# Nanobody designs against an Smr domain-containing protein

Target, Smr domain-containing protein: MSRRSLKLDLHPIYNKGDKINEALYGAFDDAEQKKAKELEIICGKGTGQLKKRVLRFLNQKDIRQRYHRVKKDPKNFGRVFVYFKWK

Starting nanobody (VHH), numbered sequentially along the chain: QVQLQESGGGLVQAGGSLRLSCAASGTKYRFFNMGWYRQAPGKERELVASITIDRSTNYADSVKGRFTISRDNAKNTVYLQMNSLKPEDTAVYYCAVAHLTATASDDGFAYWGQGTQVTVSS

Co-folded model of the target and the binder:
């Protein structure tokens, strides 16, 4: 049984807020289209601010309805994992 | 809902040219990755060319120097200019797009067109 996992690397655009939001929305749209099980979001070095922005995005009402759960990587604080249950 | 509309296919003699177009609609977000694939009867689908939003390109070796991919970001449209066509270029050509600049999945594209036939006669 193959599993579909998507990866979004925000590191190259870490200081471009409008592009960050566009990338996050697009990643969710792509994940829905491909029925991905997991989306790995990579925040990179200096991750405190970018990770907070990502978590704030994930907490929006319309976004919370689109995923099952979120997991932070305990060994690497620069990654956030989003898990989906598609029907 | 993302919709892809391909056009520009047809029948052409060897040595001729065609220009394929693919317009994407149903989203206000840009596609970071756009491309063209082709599939001949009895063969696997293969990448022909791809282009990023920053216009970085990738081409299959078999089409380098003959095909040119381009995009119009304002129209959310990708093009494939095909010159010096050969009978081996005969295939169904598919437009493909994704919002992600990278993916961990099969071919890196999330949305696919229905395809347009290109037939190159000798």
């Amino acid at each position: 049984m193959s599993r579909r996992s998507l990866k979004l690397d925000l590191h190259p655009i870490y200081n471009k807020g409008d592009k960050i939001n566009e990338a996050l929305y697009g990643a969710f749209d792509d994940a829905e289209q491909k029925k991905a099980k997991e989306l790995e979001i990579i925040c990179g070095k200096g991750t405190g601010q970018l990770k907070k922005r990502v978590l704030r995005f994930l907490n929006q009402k319309d976004i919370r309805q689109r995923y099952h759960r979120v997991k932070k990587d305990p060994k690497n604080f620069g990654r956030v994992f989003v898990y989906f249950k598609w029907k | 809902q993302v919709q892809l509309q391909e056009s520009g296919g047809g029948l052409v003699q060897a040595g001729g040219s065609l220009r394929l177009s693919c317009a994407a609609s149903g989203t206000k977000y840009r596609f970071f990755n756009m491309g063209w694939y082709r599939q001949a009867p009895g063969k696997e689908r293969e990448l022909v060319a791809s282009i990023t939003i920053d216009r970085s390109t990738n081409y299959a070796d078999s089409v380098k120097g003959r095909f040119t991919i381009s995009r119009d970001n304002a129209k959310n449209t990708v093009y494939l200019q095909m010159n010096s066509l050969k009978p081996e270029d005969t295939a169904v050509y598919y437009c493909a797009v994704a919002h992600l600049t990278a993916t961990a999945s099969d071919d890196g594209f999330a949305y696919w067109g229905q395809g347009t036939q290109v037939t190159v006669s000798s």

All structures and outcomes below are computed predictions, and none has been confirmed by experiment.

## 1. Y29R, R30Y, A98V and Y111P

In the parent, meaning the best design so far, CDR1 residue Y29 rests against the target's helical E22 and Y25, while R30 forms a salt bridge with target E22. In CDR3, A98 grazes target D30, and Y111 meets target Q33 and hydrogen-bonds to the D29 backbone.

The design is predicted to bind more weakly and cannot be placed reliably. Several helix contacts are disturbed at once, so no single mutation can be blamed.

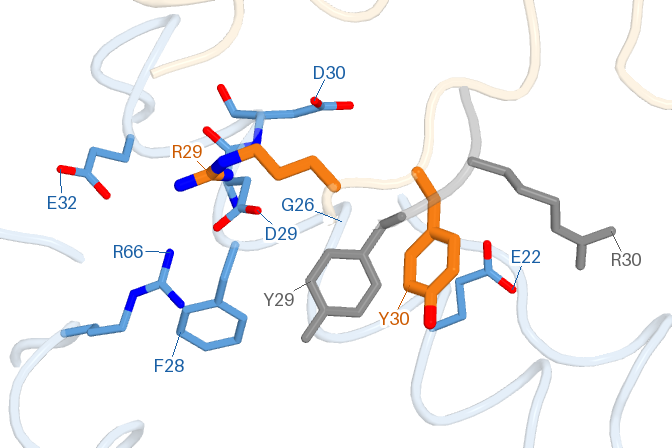
Y29R and R30Y overlaid on the parent's pose, with old side chains gray, new ones orange and target residues, including E22, G26 and D29, blue. In every panel, a dashed line is a polar contact in that particular model; the text counts only contacts that most of the models share.

## 2. A98I and A102V

Two CDR3 alanines become larger and branched. A98 lightly touches target D30, and A102 brushes K7 on a target strand.

The calculation disfavors the pair and finds no dependable pose. Isoleucine might crowd the loop near the helix, but such marginal contacts do not explain the loss.

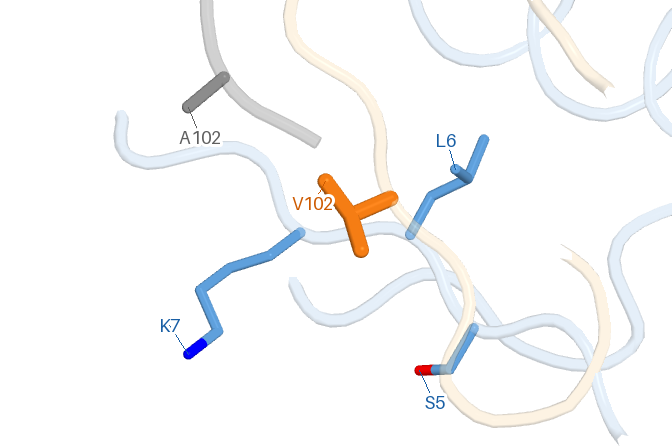
A102V overlaid on the parent's pose, with target S5, L6 and K7.

## 3. Y29H, L100N, A102W and Y111N

Binder L100 sits between the target's strand (L6, L8) and helix (A27, D30). Binder Y29 and Y111 lie along that helix, and A102 is near target K7.

The modelled interaction gets weaker, leaving the binding geometry uncertain. Asparagine may suit the largely nonpolar site at binder position 100 poorly, though both tyrosines are also lost.

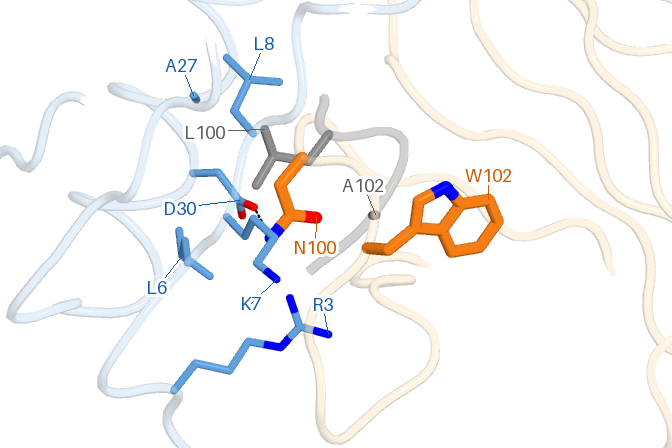
L100N and A102W with target L6, K7, L8, A27 and D30.

## 4. H99Y, A102K, S105R and Y111F

All four mutations fall in CDR3. H99 lies against target G26 and hydrogen-bonds to D30, Y111 bonds to the target's D29 backbone, and A102 and S105 skim target K7 and S5.

Weaker binding is predicted, and no clear pose emerges. Tyrosine may not reproduce the histidine's bonding geometry, and the added positive charges could be repelled by the target's basic strand.

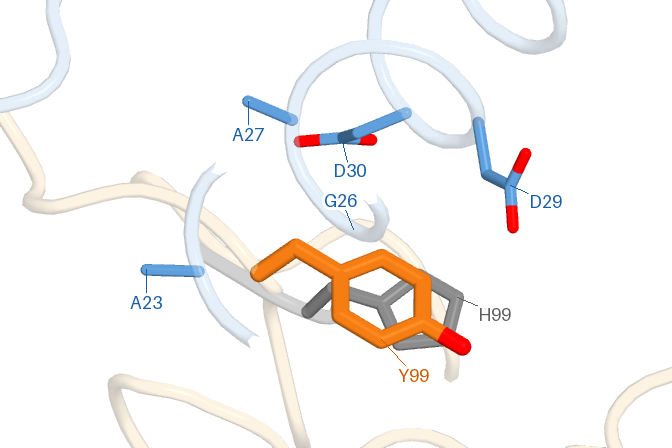
H99Y with target A23, G26, A27, D29 and D30.

## 5. R30N and D107T

Binder R30 pairs with target E22 but also lies close to the like-charged K19. In CDR3, D107 has only a glancing contact with target K34.

This design is disfavored by the calculation, with no well-defined complex. Asparagine may give up the salt bridge without offering enough nonpolar contact in return, although D107T could also contribute.

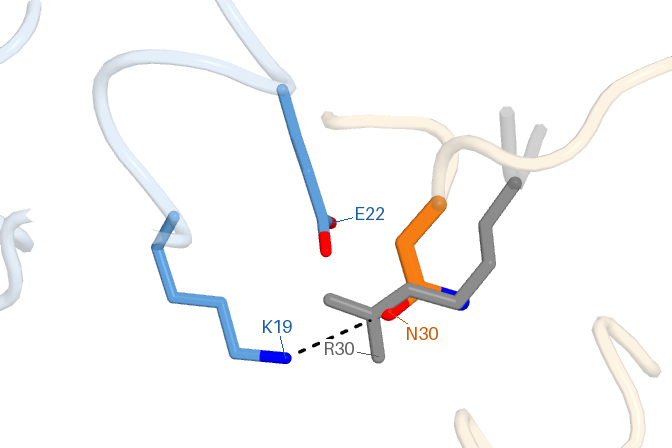
R30N with target K19 and E22.

## 6. R30T and A104P

Threonine replaces the binder arginine beside target K19 and E22. Proline replaces CDR3 residue A104, which has no consistent target contact.

The design is expected to bind more weakly, and its placement is unresolved. Threonine may cover too little of the helix, or proline may restrict the shape of CDR3.

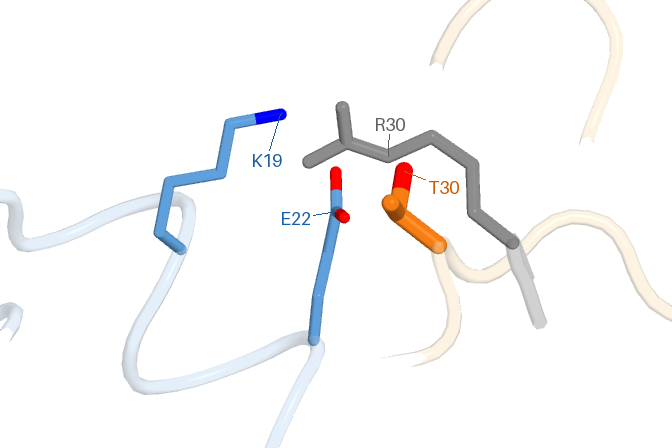
R30T with target K19 and E22.

## 7. Y29S and Y111T

Both binder tyrosines become small polar residues. Y29 covers target E22 and Y25, while Y111 contacts target D29 and Q33 farther along the helix.

The modelled interaction weakens, and no trustworthy pose is found. Serine and threonine keep a hydroxyl but probably lack the reach and surface of the rings.

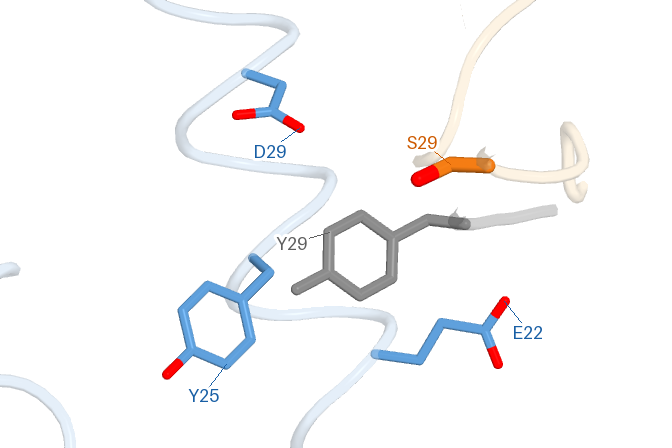
Y29S with target E22, Y25 and D29.

## 8. R30I and L100T

Binder R30 has its salt bridge to target E22, offset by the nearby K19. Binder L100 contacts target L6, L8 and A27 and bonds to D30 through its backbone.

The design is predicted to bind more tightly and becomes the parent. I30 only grazes target E22. T100 loses target L8 but keeps the other contacts and adds a side-chain hydrogen bond to D30. Binder H99 gains a bond to the target's G26 backbone, and T101 pairs backbone to backbone with target K7.

Threonine plausibly fits because it offers a methyl to the nonpolar residues and a hydroxyl to the carboxylate. Relief of repulsion from target K19 may also help.

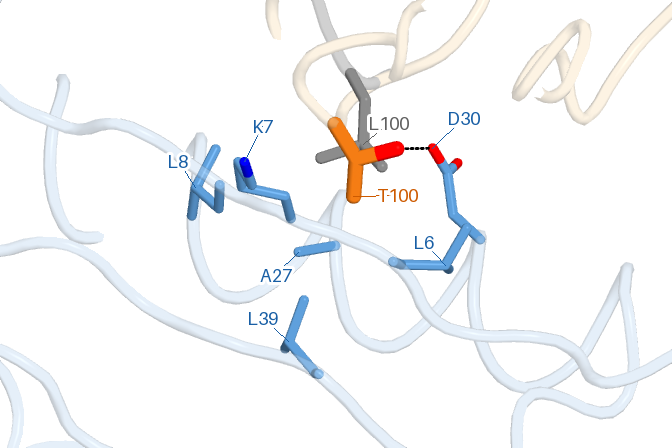
L100T with target L6, K7, L8, A27, D30 and L39.

## 9. F32L and G108L

In CDR1, F32 spans target L8, A23 and the loop residues P12 and I13. In CDR3, G108 just reaches target K34.

The calculation disfavors this combination. Of the four partners, L32 keeps only A23, while L108 brushes target S2, S5, L6 and K34. Binder I30 gains a backbone bond to target E22, and T103 meets target K7. In this parent, these gains apparently fail to offset the lost ring contacts.

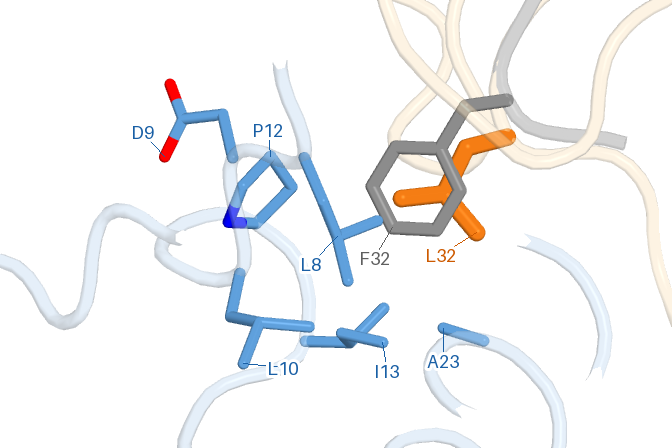
F32L with target L8, P12, I13 and A23.

## 10. F32L, I53F, H99A and F109I

Binder F32 and, more lightly, CDR2 residue I53 touch the target's P12–I13 loop. Binder H99 hydrogen-bonds to target G26 and D30, and the F109 backbone bonds to target K34.

Predicted binding is much weaker, with no credible pose. Alanine cannot make the histidine's side-chain bonds, a plausible cause that is not isolated here.

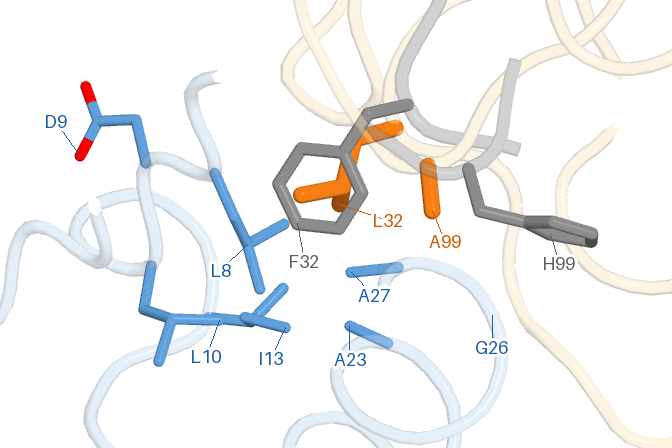
H99A and F32L with target L8, I13, A23, G26 and A27.

## 11. N33S, A102V, S105D and G108L

N33 in CDR1 and A102 and S105 in CDR3 have no persistent target contacts in the parent. Binder G108 skims target K34.

The modelled interaction gets much stronger, and all four mutations are carried forward. S33, V102 and D105 make no lasting contacts, and L108 lightly touches target S5 and L6. Elsewhere, binder D54 meets target P12 and D107 forms a salt bridge with target R4.

Direct contacts of the mutated residues do not explain so large a gain. The loops may settle differently, and the added negative charge may complement the target's basic N-terminal segment.

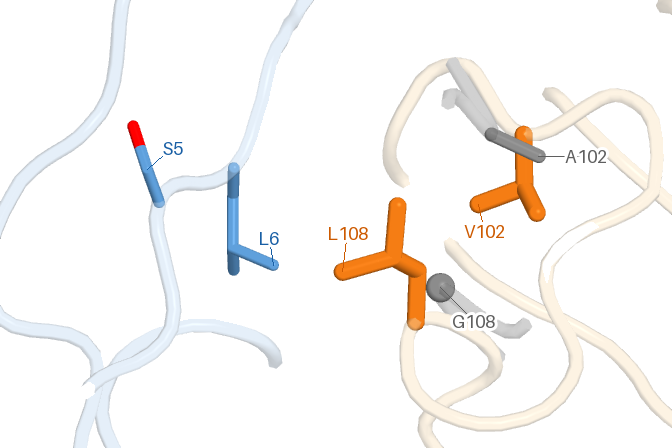
G108L and A102V with target S5 and L6.

## 12. F31I and F32L

Two adjacent CDR1 phenylalanines become aliphatic. F31 has no regular target contact, whereas F32 now lies against target L8, D9, I13 and A23.

The design is favored by the calculation and replaces the parent. I31 makes no stable contact, and L32 only grazes target L8, D9 and A23. However, binder I30 gains contact with target K19 and a backbone bond to E22, and L108 settles against target L6.

A slimmer CDR1 may let neighboring residues seat better. F32L also appeared in two disfavored designs, so its effect may depend on the surrounding sequence.

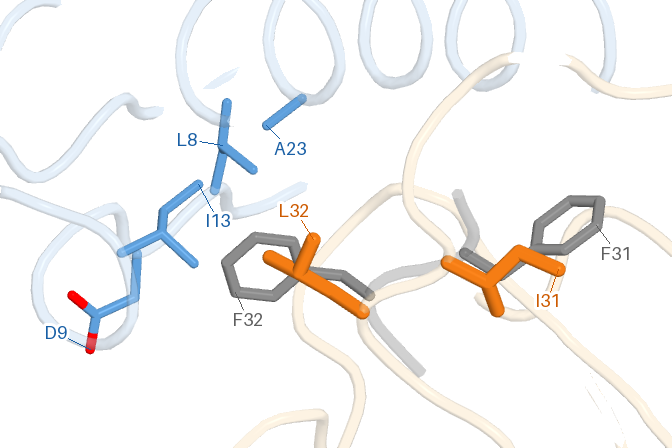
F32L and F31I with target L8, D9, I13 and A23.

## 13. L32P and T100I

Binder L32 lightly contacts target L8, D9 and A23. Binder T100 touches target L6 and A27 and bonds to D30 through both backbone and side chain.

This design is predicted to bind far more weakly. P32 grazes only target L8, and I100 retains L6, A27 and the backbone bond but cannot form the side-chain bond. Binder H99 loses its bond to target G26, and L108 and A110 lose contacts, despite new ones from I53, F109 and A110. The missing hydroxyl probably matters, though proline may also distort CDR1.

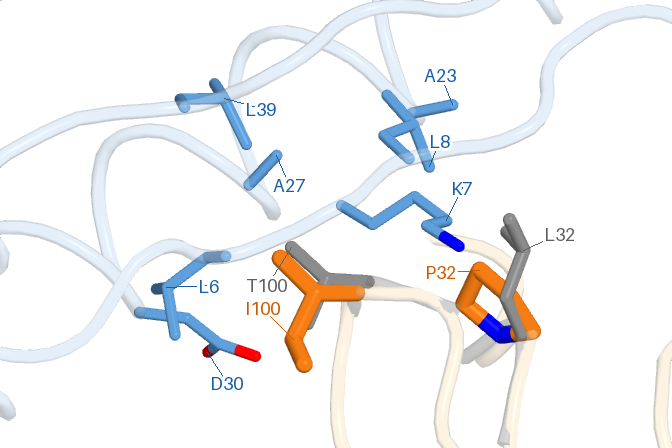
T100I and L32P with target L6, L8, A23, A27 and D30.

## 14. I30R, T100G, V102A and A110L

Two mutations restore starting residues: binder I30 covers target K19, E22 and A23, while V102 makes no steady contact. Binder T100 bonds to target D30, and A110 sits against target D30, Q33 and K34.

The calculation strongly disfavors the design and cannot settle on a pose. Glycine removes the threonine's hydroxyl and methyl, and leucine may be too large for the alanine's site.

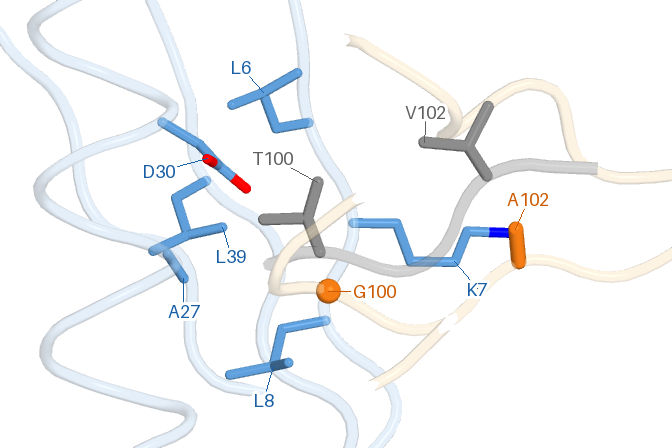
T100G and V102A with target L6, K7, L8, A27 and D30.

## 15. Y29R, I30L, L32K and A110V

Binder Y29 and I30 together cover the target helix from K19 to G26. Binder L32 brushes target L8, D9 and A23, and A110 contacts target D30, Q33 and K34.

The modelled interaction becomes much weaker. R29 nevertheless forms salt bridges with target E22 and D29, K32 meets target L8 and bonds to the D9 backbone, and V110 keeps the alanine's partners. L30 retains only target A23, and L108 leaves target L6. The new polar bonds, which carry a desolvation cost, may not repay the lost packing.

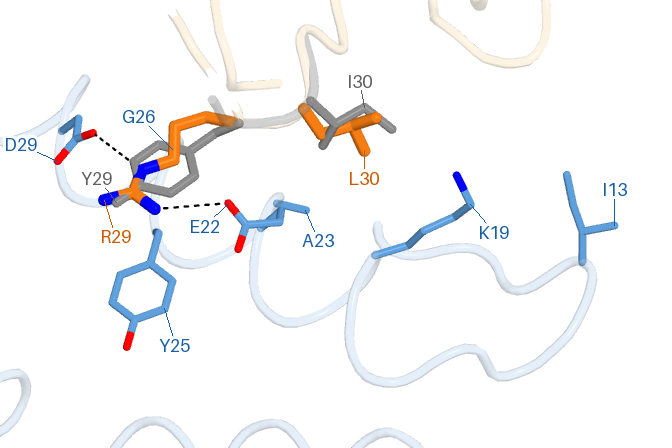
Y29R and I30L with target K19, E22, A23, Y25 and D29.

## 16. K28Y, Y29L, I53K and L108R

In CDR1, K28 grazes target E22, and Y29 lies over target E22, Y25 and G26. Binder I53 skims target P12, and L108 rests against target L6.

Far weaker binding is predicted, without a reliable pose. Losing the ring at binder position 29 may contribute, as may placing arginine beside the target's L6 and its basic neighbors.

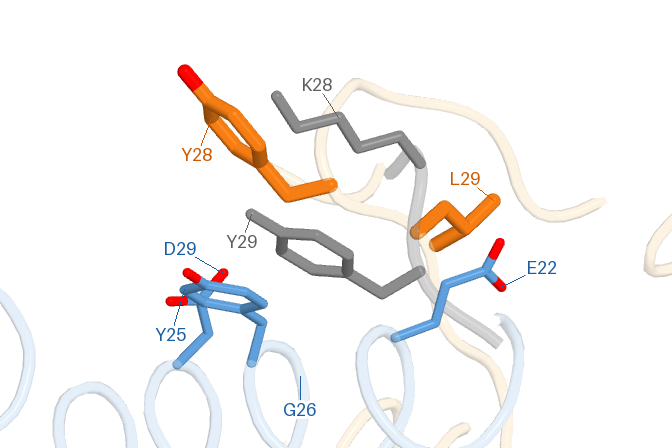
Y29L and K28Y overlaid on the parent's pose, with target E22, Y25, G26 and D29.

## Final design and target preferences

Design 12 is the best overall. It carries R30I, F31I, F32L, N33S, L100T, A102V, S105D and G108L, and is predicted to bind much more tightly than the start, with a confidently modelled interface.

Final sequence: QVQLQESGGGLVQAGGSLRLSCAASGTKYIILSMGWYRQAPGKERELVASITIDRSTNYADSVKGRFTISRDNAKNTVYLQMNSLKPEDTAVYYCAVAHTTVTADDDLFAYWGQGTQVTVSS

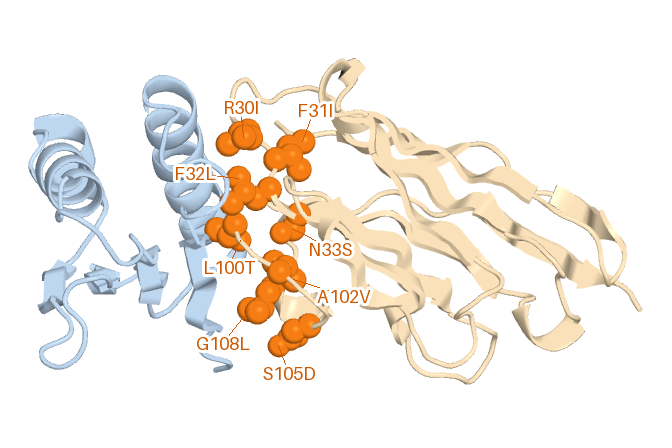
The final complex, with the target pale blue, the binder pale orange and side chains that differ from the start as orange spheres.

The predictions favor a binder that grips both the target's K19–K34 helix and its R4–D9 strand, though no mutation was tested alone. At the center, binder H99 and T100 hydrogen-bond to target D30, with the small, partly nonpolar threonine also fitting against L6 and A27. Along the helix, the favored residues are aromatic Y29, branched hydrophobic I30, small A110 and aromatic Y111. On the strand, binder T101 bonds to the backbones of target K7 and D9, acidic D107 pairs with R4, and nonpolar L108 covers L6.

The calculations disfavor designs that replace binder Y29, H99 or Y111, remove the hydroxyl of T100, enlarge A110, introduce proline into the loops or add positive charge near the target's basic strand. They also suggest that extra salt bridges are a poor trade for close packing along the helix.